Nanobody Variants Against a Nocardiaceae PASTA Domain: Worked Problems

The target is a PASTA domain-containing protein from Nocardiaceae.
Target sequence: MAGVVVAGAVSFGAAGVAQAGELIRVPNVTGMSVFGATERLSEAGFDNVIASSPDATGLVAGTTPRAGTLADEDTTVILLVPSD
Starting nanobody, the first working design, with residues counted straight along the chain: QVQLQESGGGLVQAGGSLRLSCAASGRTSSIFAMGWFRQAPGTEREFVAAIQVRTGRSYYADSVKGRFTISIDKAKNTVYLQMNSLKPEDTAVYYCAAAVRRGGIYYFSYWGQGTQVTVSS

Structure prediction before any mutation:
Amino acid sequence: MAGVVVAGAVSFGAAGVAQAGELIRVPNVTGMSVFGATERLSEAGFDNVIASSPDATGLVAGTTPRAGTLADEDTTVILLVPSD
Amino acid sequence: QVQLQESGGGLVQAGGSLRLSCAASGRTSSIFAMGWFRQAPGTEREFVAAIQVRTGRSYYADSVKGRFTISIDKAKNTVYLQMNSLKPEDTAVYYCAAAVRRGGIYYFSYWGQGTQVTVSS
Repeated sequence: MAGVVVAGAVSFGAAGVAQAGELIRVPNVTGMSVFGATERLSEAGFDNVIASSPDATGLVAGTTPRAGTLADEDTTVILLVPSD
Repeated sequence: QVQLQESGGGLVQAGGSLRLSCAASGRTSSIFAMGWFRQAPGTEREFVAAIQVRTGRSYYADSVKGRFTISIDKAKNTVYLQMNSLKPEDTAVYYCAAAVRRGGIYYFSYWGQGTQVTVSS
């Protein structure tokens, strides 16, 4: 587990309040299925992921925040999936 | 199972403000997040803002950050989008959307009919 927190997110003894944690670069998941993109984002540390469309056959066209953006691990990443 | 009703769209002068509302009904306890998307003619649908129902945490597209504020009244299952300092490029149909969990993944599965916002210069 690479959840080292510079600010000692120690997190834990703490009051459970979100701390200034590490910034994580949003990976590029364009072209992946929603499932694959969600897994890749979770591996990077982003567990709050919402797809813009329930189209199970759609592929991710982009994200918000954009790929390459530094964001905290609590950031919600929106998978932009074109709906048809 | 979830129905969304937008209101508050209209015509406004550049620099002006509008407040959009979106009321959710039906199985609202399943809603993880509510948000707003917009689409201008000839363009792809664009994310605007979202708010997580339980935590109140909000997220914004870069193009609206600092000008738009999303908020929620949990008791009414209603989200609001306060749009300030409006520009002609904000002209679009604004859609409310609700995200629910399915198969371990959250999706914006429910959508309103849209409300037109027109910003004149």
Both the structures and the binding changes below are what a computational model predicts; none of it has been observed in an experiment.

1. Problem: The binder's I105 sits in CDR3 and packs against V34 and F35 of the target. Take the mutation I105G, which removes the whole side chain. Which direction does the predicted affinity for the target move?

Solution: Downward, and by a large margin in the prediction. The working design stays as it was. The model no longer settles on a clear placement for the variant, so there are no new contacts to read. A likely reason is that glycine has no side chain with which to replace isoleucine's greasy contact.

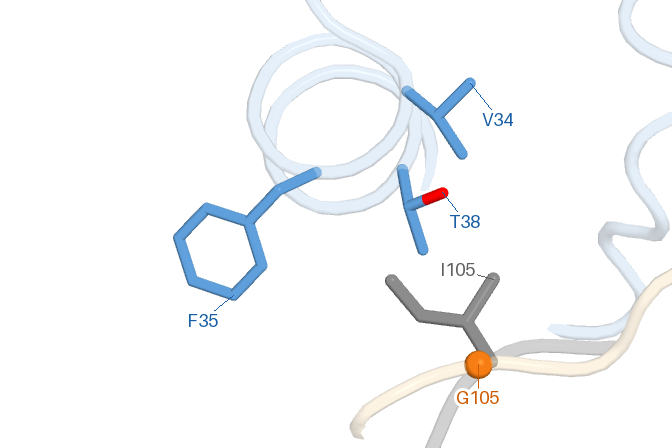
Close-up of I105G near target residues V34, F35 and T38, with the old side chain in gray, the new one in orange and the target in blue. Only one of the repeated predictions is pictured each time, with dashes for its possible hydrogen bonds; the text follows the consensus of the predictions, so the two can differ.

2. Problem: F108, also in CDR3, packs on the target's I50, S52 and I78, while its backbone hydrogen-bonds with the backbone of A51. Sort F108V into one of three predicted bins: stronger binder, weaker binder, or no change.

Solution: Weaker binder, with a large predicted loss, so F108 stays. Again the model gives no reliable position for the new residue. Valine is still greasy but much smaller than phenylalanine, and it probably cannot cover the same surface.

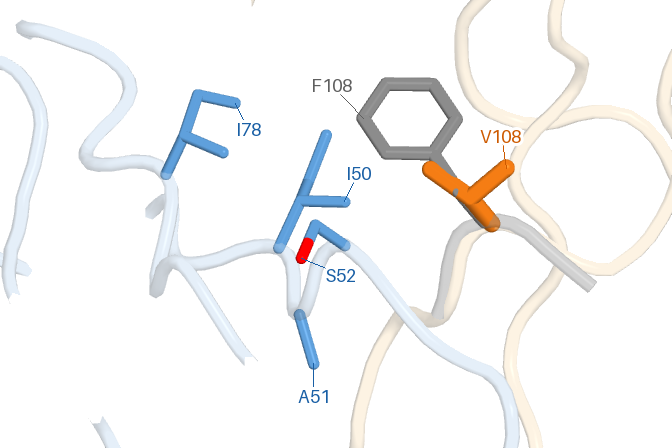
Close-up of F108V with target residues I50, A51, S52 and I78.

3. Problem: Back to I105, which touches V34 and F35 on the target. Leucine has the same atoms in a different branching pattern. Should I expect I105L to boost binding?

Solution: No, expect a decline; the predicted loss is plain, though smaller than glycine's. The working design keeps I105. Curiously, L105 still packs on V34 and F35 and adds T38, so the contact list does not explain the result. Perhaps the changed branching fits less well, but that is only an inference from shape.

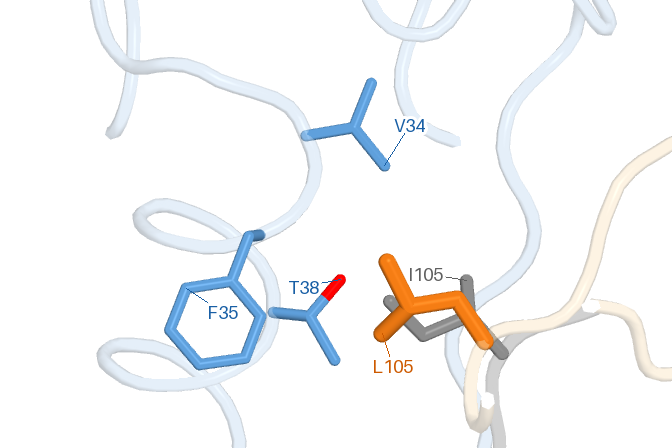
Close-up of I105L with target residues V34, F35 and T38.

4. Problem: In CDR1, the binder's F32 packs on I50, in a strand of the target. Swap the aromatic ring for a branched aliphatic chain: would F32I hurt how this binder is predicted to stick to the target?

Solution: Yes, it's predicted to hurt, and plainly. F32 is retained. No trustworthy pose emerges for I32, so its contacts stay unknown. Isoleucine is just as water-averse, which suggests that the flat ring itself matters here.

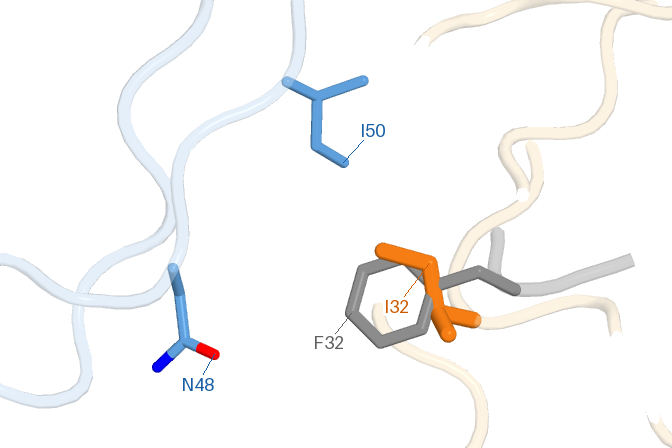
Close-up of F32I with target residues N48 and I50.

5. Problem: The binder's Y106, in CDR3, does two things: its side chain packs on I50 of the target, and its backbone pairs with the backbone of A51. Hey, Y106I: good idea or bad idea for predicted binding?

Solution: Bad idea; predicted binding drops, by a plain amount. The working design goes on with Y106. The variant's placement is too uncertain to say which contacts survive. Isoleucine lacks tyrosine's ring and hydroxyl, and losing either could plausibly matter.

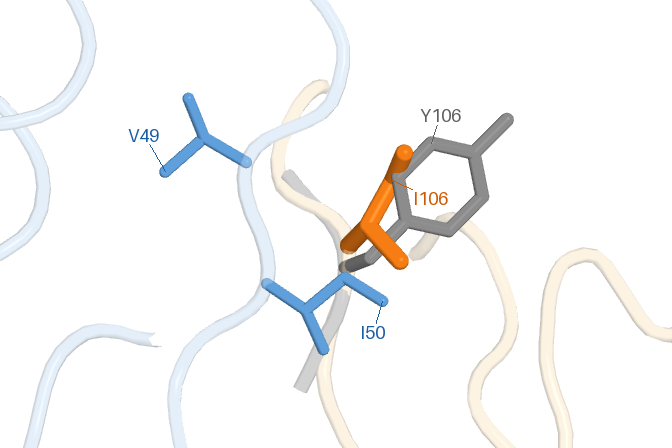
Close-up of Y106I with target residues V49 and I50.

6. Problem: Return to F108, packed on the target's I50, S52 and I78 and paired through its backbone with A51. Histidine keeps a ring, but a smaller and more polar one. Which direction does predicted affinity move with F108H?

Solution: Downward, with another large predicted loss, and F108 remains. The model cannot place H108 with confidence. A polar ring is probably a poor match for a spot flanked by two isoleucines.

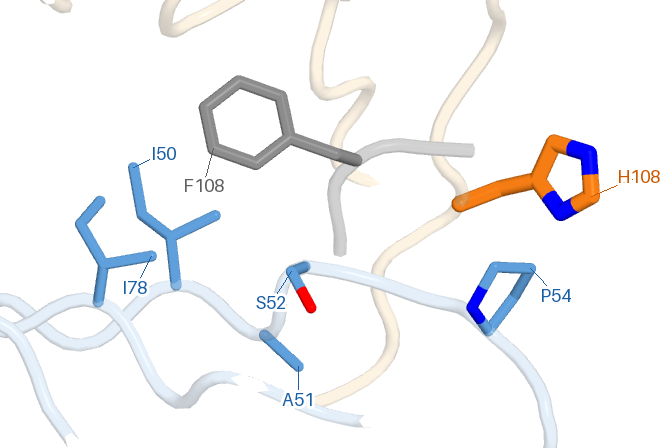
Close-up of F108H, laid onto the earlier design's pose, with target residues I50, A51, S52, P54 and I78.

7. Problem: Y106 packs on I50 and shares a backbone hydrogen bond with A51. Tryptophan is aromatic too, but bulkier. Sort Y106W by prediction: stronger binder, weaker binder, or no change?

Solution: Weaker binder, and the predicted drop is large, so the mutation is not carried forward. No dependable contacts can be listed for W106. Since a bigger aromatic fares badly, a ring alone is not enough; the extra bulk may not fit.

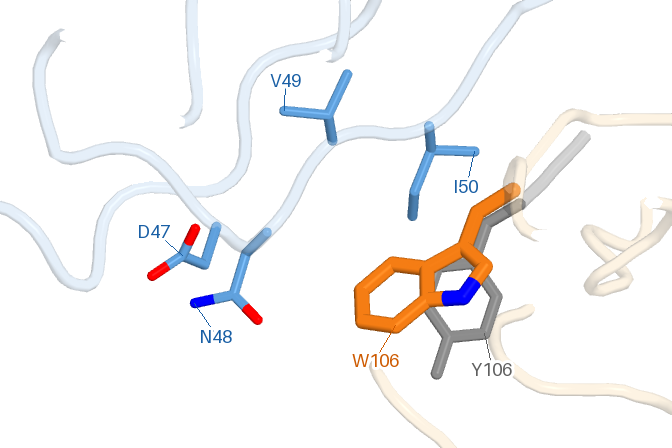
Close-up of Y106W with target residues D47, N48, V49 and I50.

8. Problem: F32 of the binder rests on the target's I50. Tyrosine keeps the ring and adds a hydroxyl. Should I expect F32Y to boost predicted binding?

Solution: No, expect no change; the prediction puts the two about level. The working design keeps F32. Y32 still packs on I50, and elsewhere Y107 picks up a contact with S53. Keeping the aromatic ring is likely what preserves binding, with the added hydroxyl bringing no clear benefit.

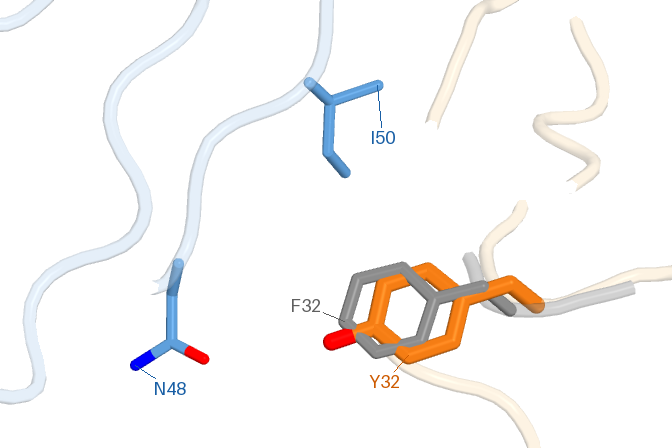
Close-up of F32Y with target residues N48 and I50.

9. Problem: F108 packs on I50, S52 and I78 of the target and bonds through its backbone to A51. Leucine is larger than valine and fully greasy, but has no ring. Would F108L hurt how this binder is predicted to stick to the target?

Solution: Yes, it's predicted to hurt, and by a lot. F108 is kept once more. The variant's pose is unresolved. Greasiness alone does not seem to suffice at this position; the broad aromatic ring is probably needed.

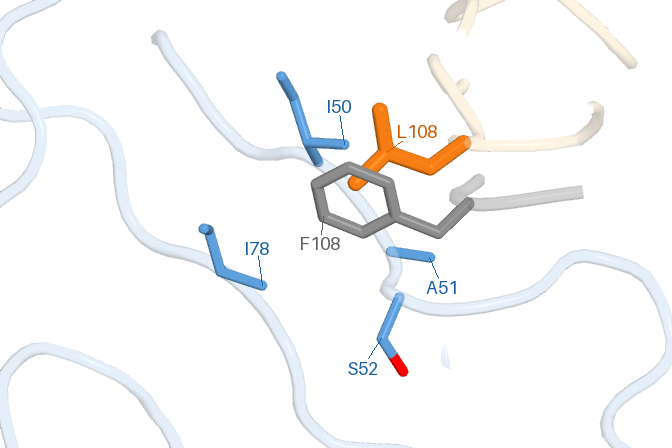
Close-up of F108L with target residues I50, A51, S52 and I78.

10. Problem: In CDR2, the binder's Q52 forms a hydrogen bond with T76, in a loop of the target. Glutamate is nearly the same size but carries a negative charge. Hey, Q52E: good idea or bad idea for predicted binding?

Solution: Good idea; predicted affinity rises, and by a large margin. The mutation is carried forward, and the working design now has E52. The new side chain makes the same hydrogen bond to T76, so the listed contacts do not account for the gain. The added charge is the obvious difference, but how it helps is unclear.

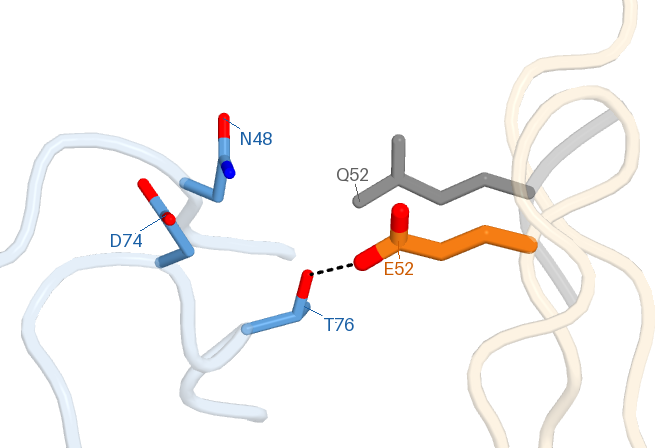
Close-up of Q52E with target residues N48, D74 and T76.

11. Problem: E52 now holds the hydrogen bond to the target's T76. Serine is polar as well, but short and uncharged. Which direction does predicted affinity move with E52S?

Solution: Downward, with a large predicted loss, so E52 stays. S52 has no lasting contact with the target, although F108 gains packing on I78. Serine is probably too short to reach what glutamate reaches.

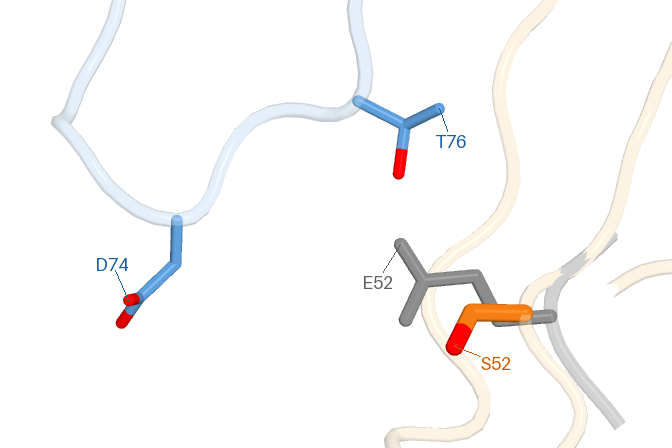
Close-up of E52S with target residues D74 and T76.

12. Problem: The binder's R57, in CDR2, packs on D74 of the target, and its side chain hydrogen-bonds to that residue's backbone. Lysine keeps the positive charge. Sort R57K by prediction: stronger binder, weaker binder, or no change?

Solution: Weaker binder, by a plain predicted margin, and R57 is retained. K57 keeps the hydrogen bond to D74's backbone and even forms a salt bridge with D74, so the contacts give no reason for the loss. What does follow is that positive charge alone does not make lysine an equal substitute.

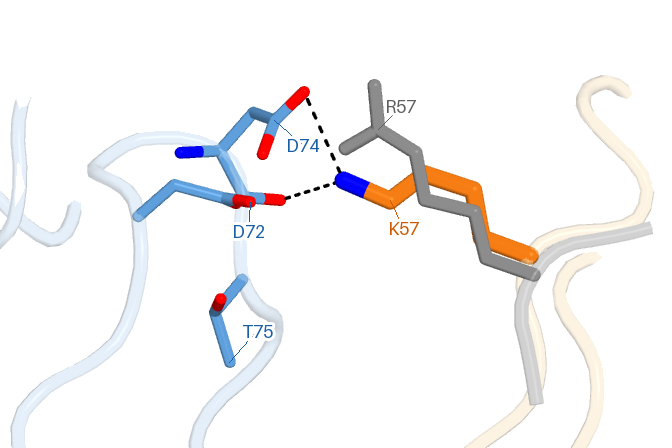
Close-up of R57K with target residues D72, D74 and T75.

13. Problem: I105 packs on V34 and F35 of the target. Phenylalanine offers a larger, aromatic side chain. Should I expect I105F to boost predicted binding?

Solution: No, expect a decline, and a large one by prediction. The working design does not change. F105 packs on F35 and T38 but loses V34. The ring is probably too bulky for a place that isoleucine fills well.

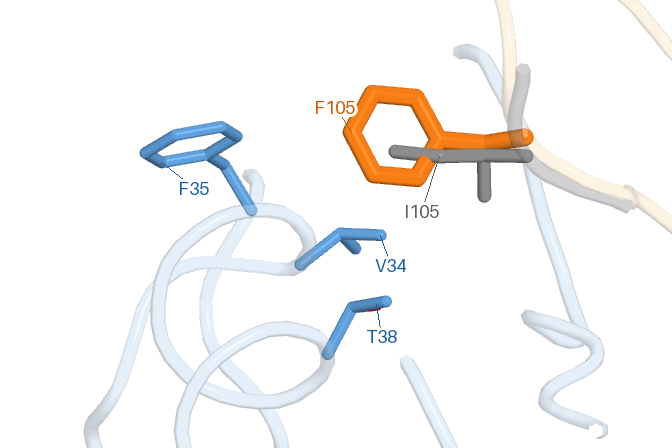
Close-up of I105F with target residues V34, F35 and T38.

14. Problem: Next to I105 in CDR3 is G104, which has no steady contact with the target. Arginine would put a long, positively charged side chain there. Would G104R hurt how this binder is predicted to stick to the target?

Solution: No, it should help, actually: the predicted gain is large. The mutation is carried forward, so the working design now has both E52 and R104. R104 packs on T38 and forms a salt bridge with E39, both on a target helix. Nearby, I105 trades V34 and F35 for T38 and V49, and Y106 gains a backbone hydrogen bond with V49; R57 gives up its bond to D74's backbone. Pairing opposite charges is a likely source of the gain.

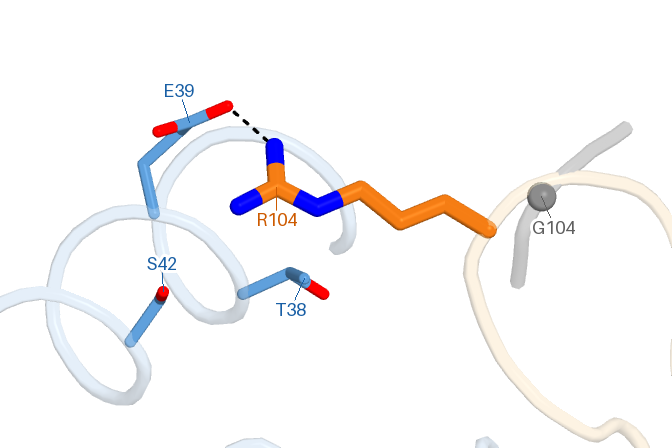
Close-up of G104R with target residues T38, E39 and S42.

15. Problem: With R104 in place, I105 packs on T38 and V49 of the target, so its surroundings have changed. Hey, I105F in this new setting: good idea or bad idea for predicted binding?

Solution: Bad idea; predicted binding drops sharply, and I105 stays. F105 packs on F35 and T38, losing V49, and Y106 loses its backbone bond with V49. R57 regains its bond to D74's backbone, which evidently does not compensate. Excess bulk remains the likely problem.

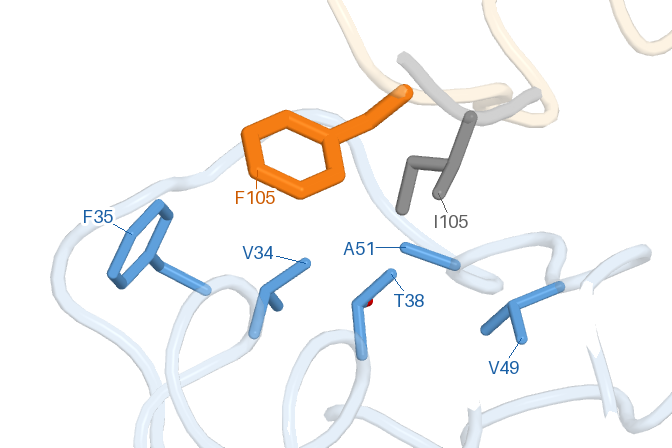
Close-up of I105F beside R104, with target residues V34, F35, T38, V49 and A51.

16. Problem: R57 now forms a salt bridge with the target's D72 and packs on D74. Tyrosine is large and can hydrogen-bond, but has no positive charge. Which direction does predicted affinity move with R57Y?

Solution: Downward, by a large predicted margin, and R57 is kept. Y57 finds no steady contact with the target. Y59 now hydrogen-bonds to T76 through that residue's side chain instead of its backbone, and Y107 gains V34. The loss probably reflects the missing positive charge beside two aspartates.

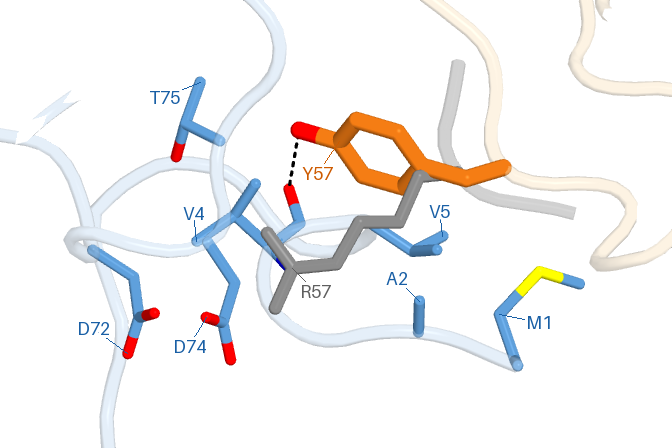
Close-up of R57Y with target residues M1, A2, V4, V5, D72, D74 and T75.

The best design overall is the starting nanobody with Q52E/G104R, predicted to bind far more strongly than the start.
Final sequence: QVQLQESGGGLVQAGGSLRLSCAASGRTSSIFAMGWFRQAPGTEREFVAAIEVRTGRSYYADSVKGRFTISIDKAKNTVYLQMNSLKPEDTAVYYCAAAVRRGRIYYFSYWGQGTQVTVSS

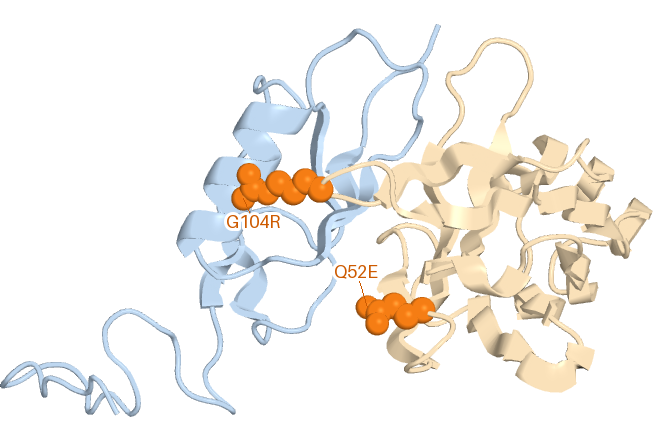
The whole final complex, with the target in pale blue, the binder in pale orange and the changed side chains E52 and R104 as orange spheres.

What does this target want from a binder? The predictions favor a greasy CDR3 core flanked by well-placed charges. At 108, keep phenylalanine against I50 and S52: valine, leucine and histidine all lose heavily. At 32, keep an aromatic ring over I50; phenylalanine and tyrosine do about equally well, isoleucine worse. At 106, keep tyrosine, since both isoleucine and the bulkier tryptophan lose. At 105, keep isoleucine: glycine, leucine and phenylalanine all fall short, phenylalanine in two different settings. At 104, use arginine, which can reach E39 on the helix. At 57, keep arginine near D72 and D74; lysine is weaker despite its charge, and tyrosine much weaker. At 52, choose glutamate over glutamine or serine, while admitting that the contacts do not show why it surpasses glutamine. Avoid trimming or overfilling the greasy positions, and avoid giving up the positive charge that faces the aspartates.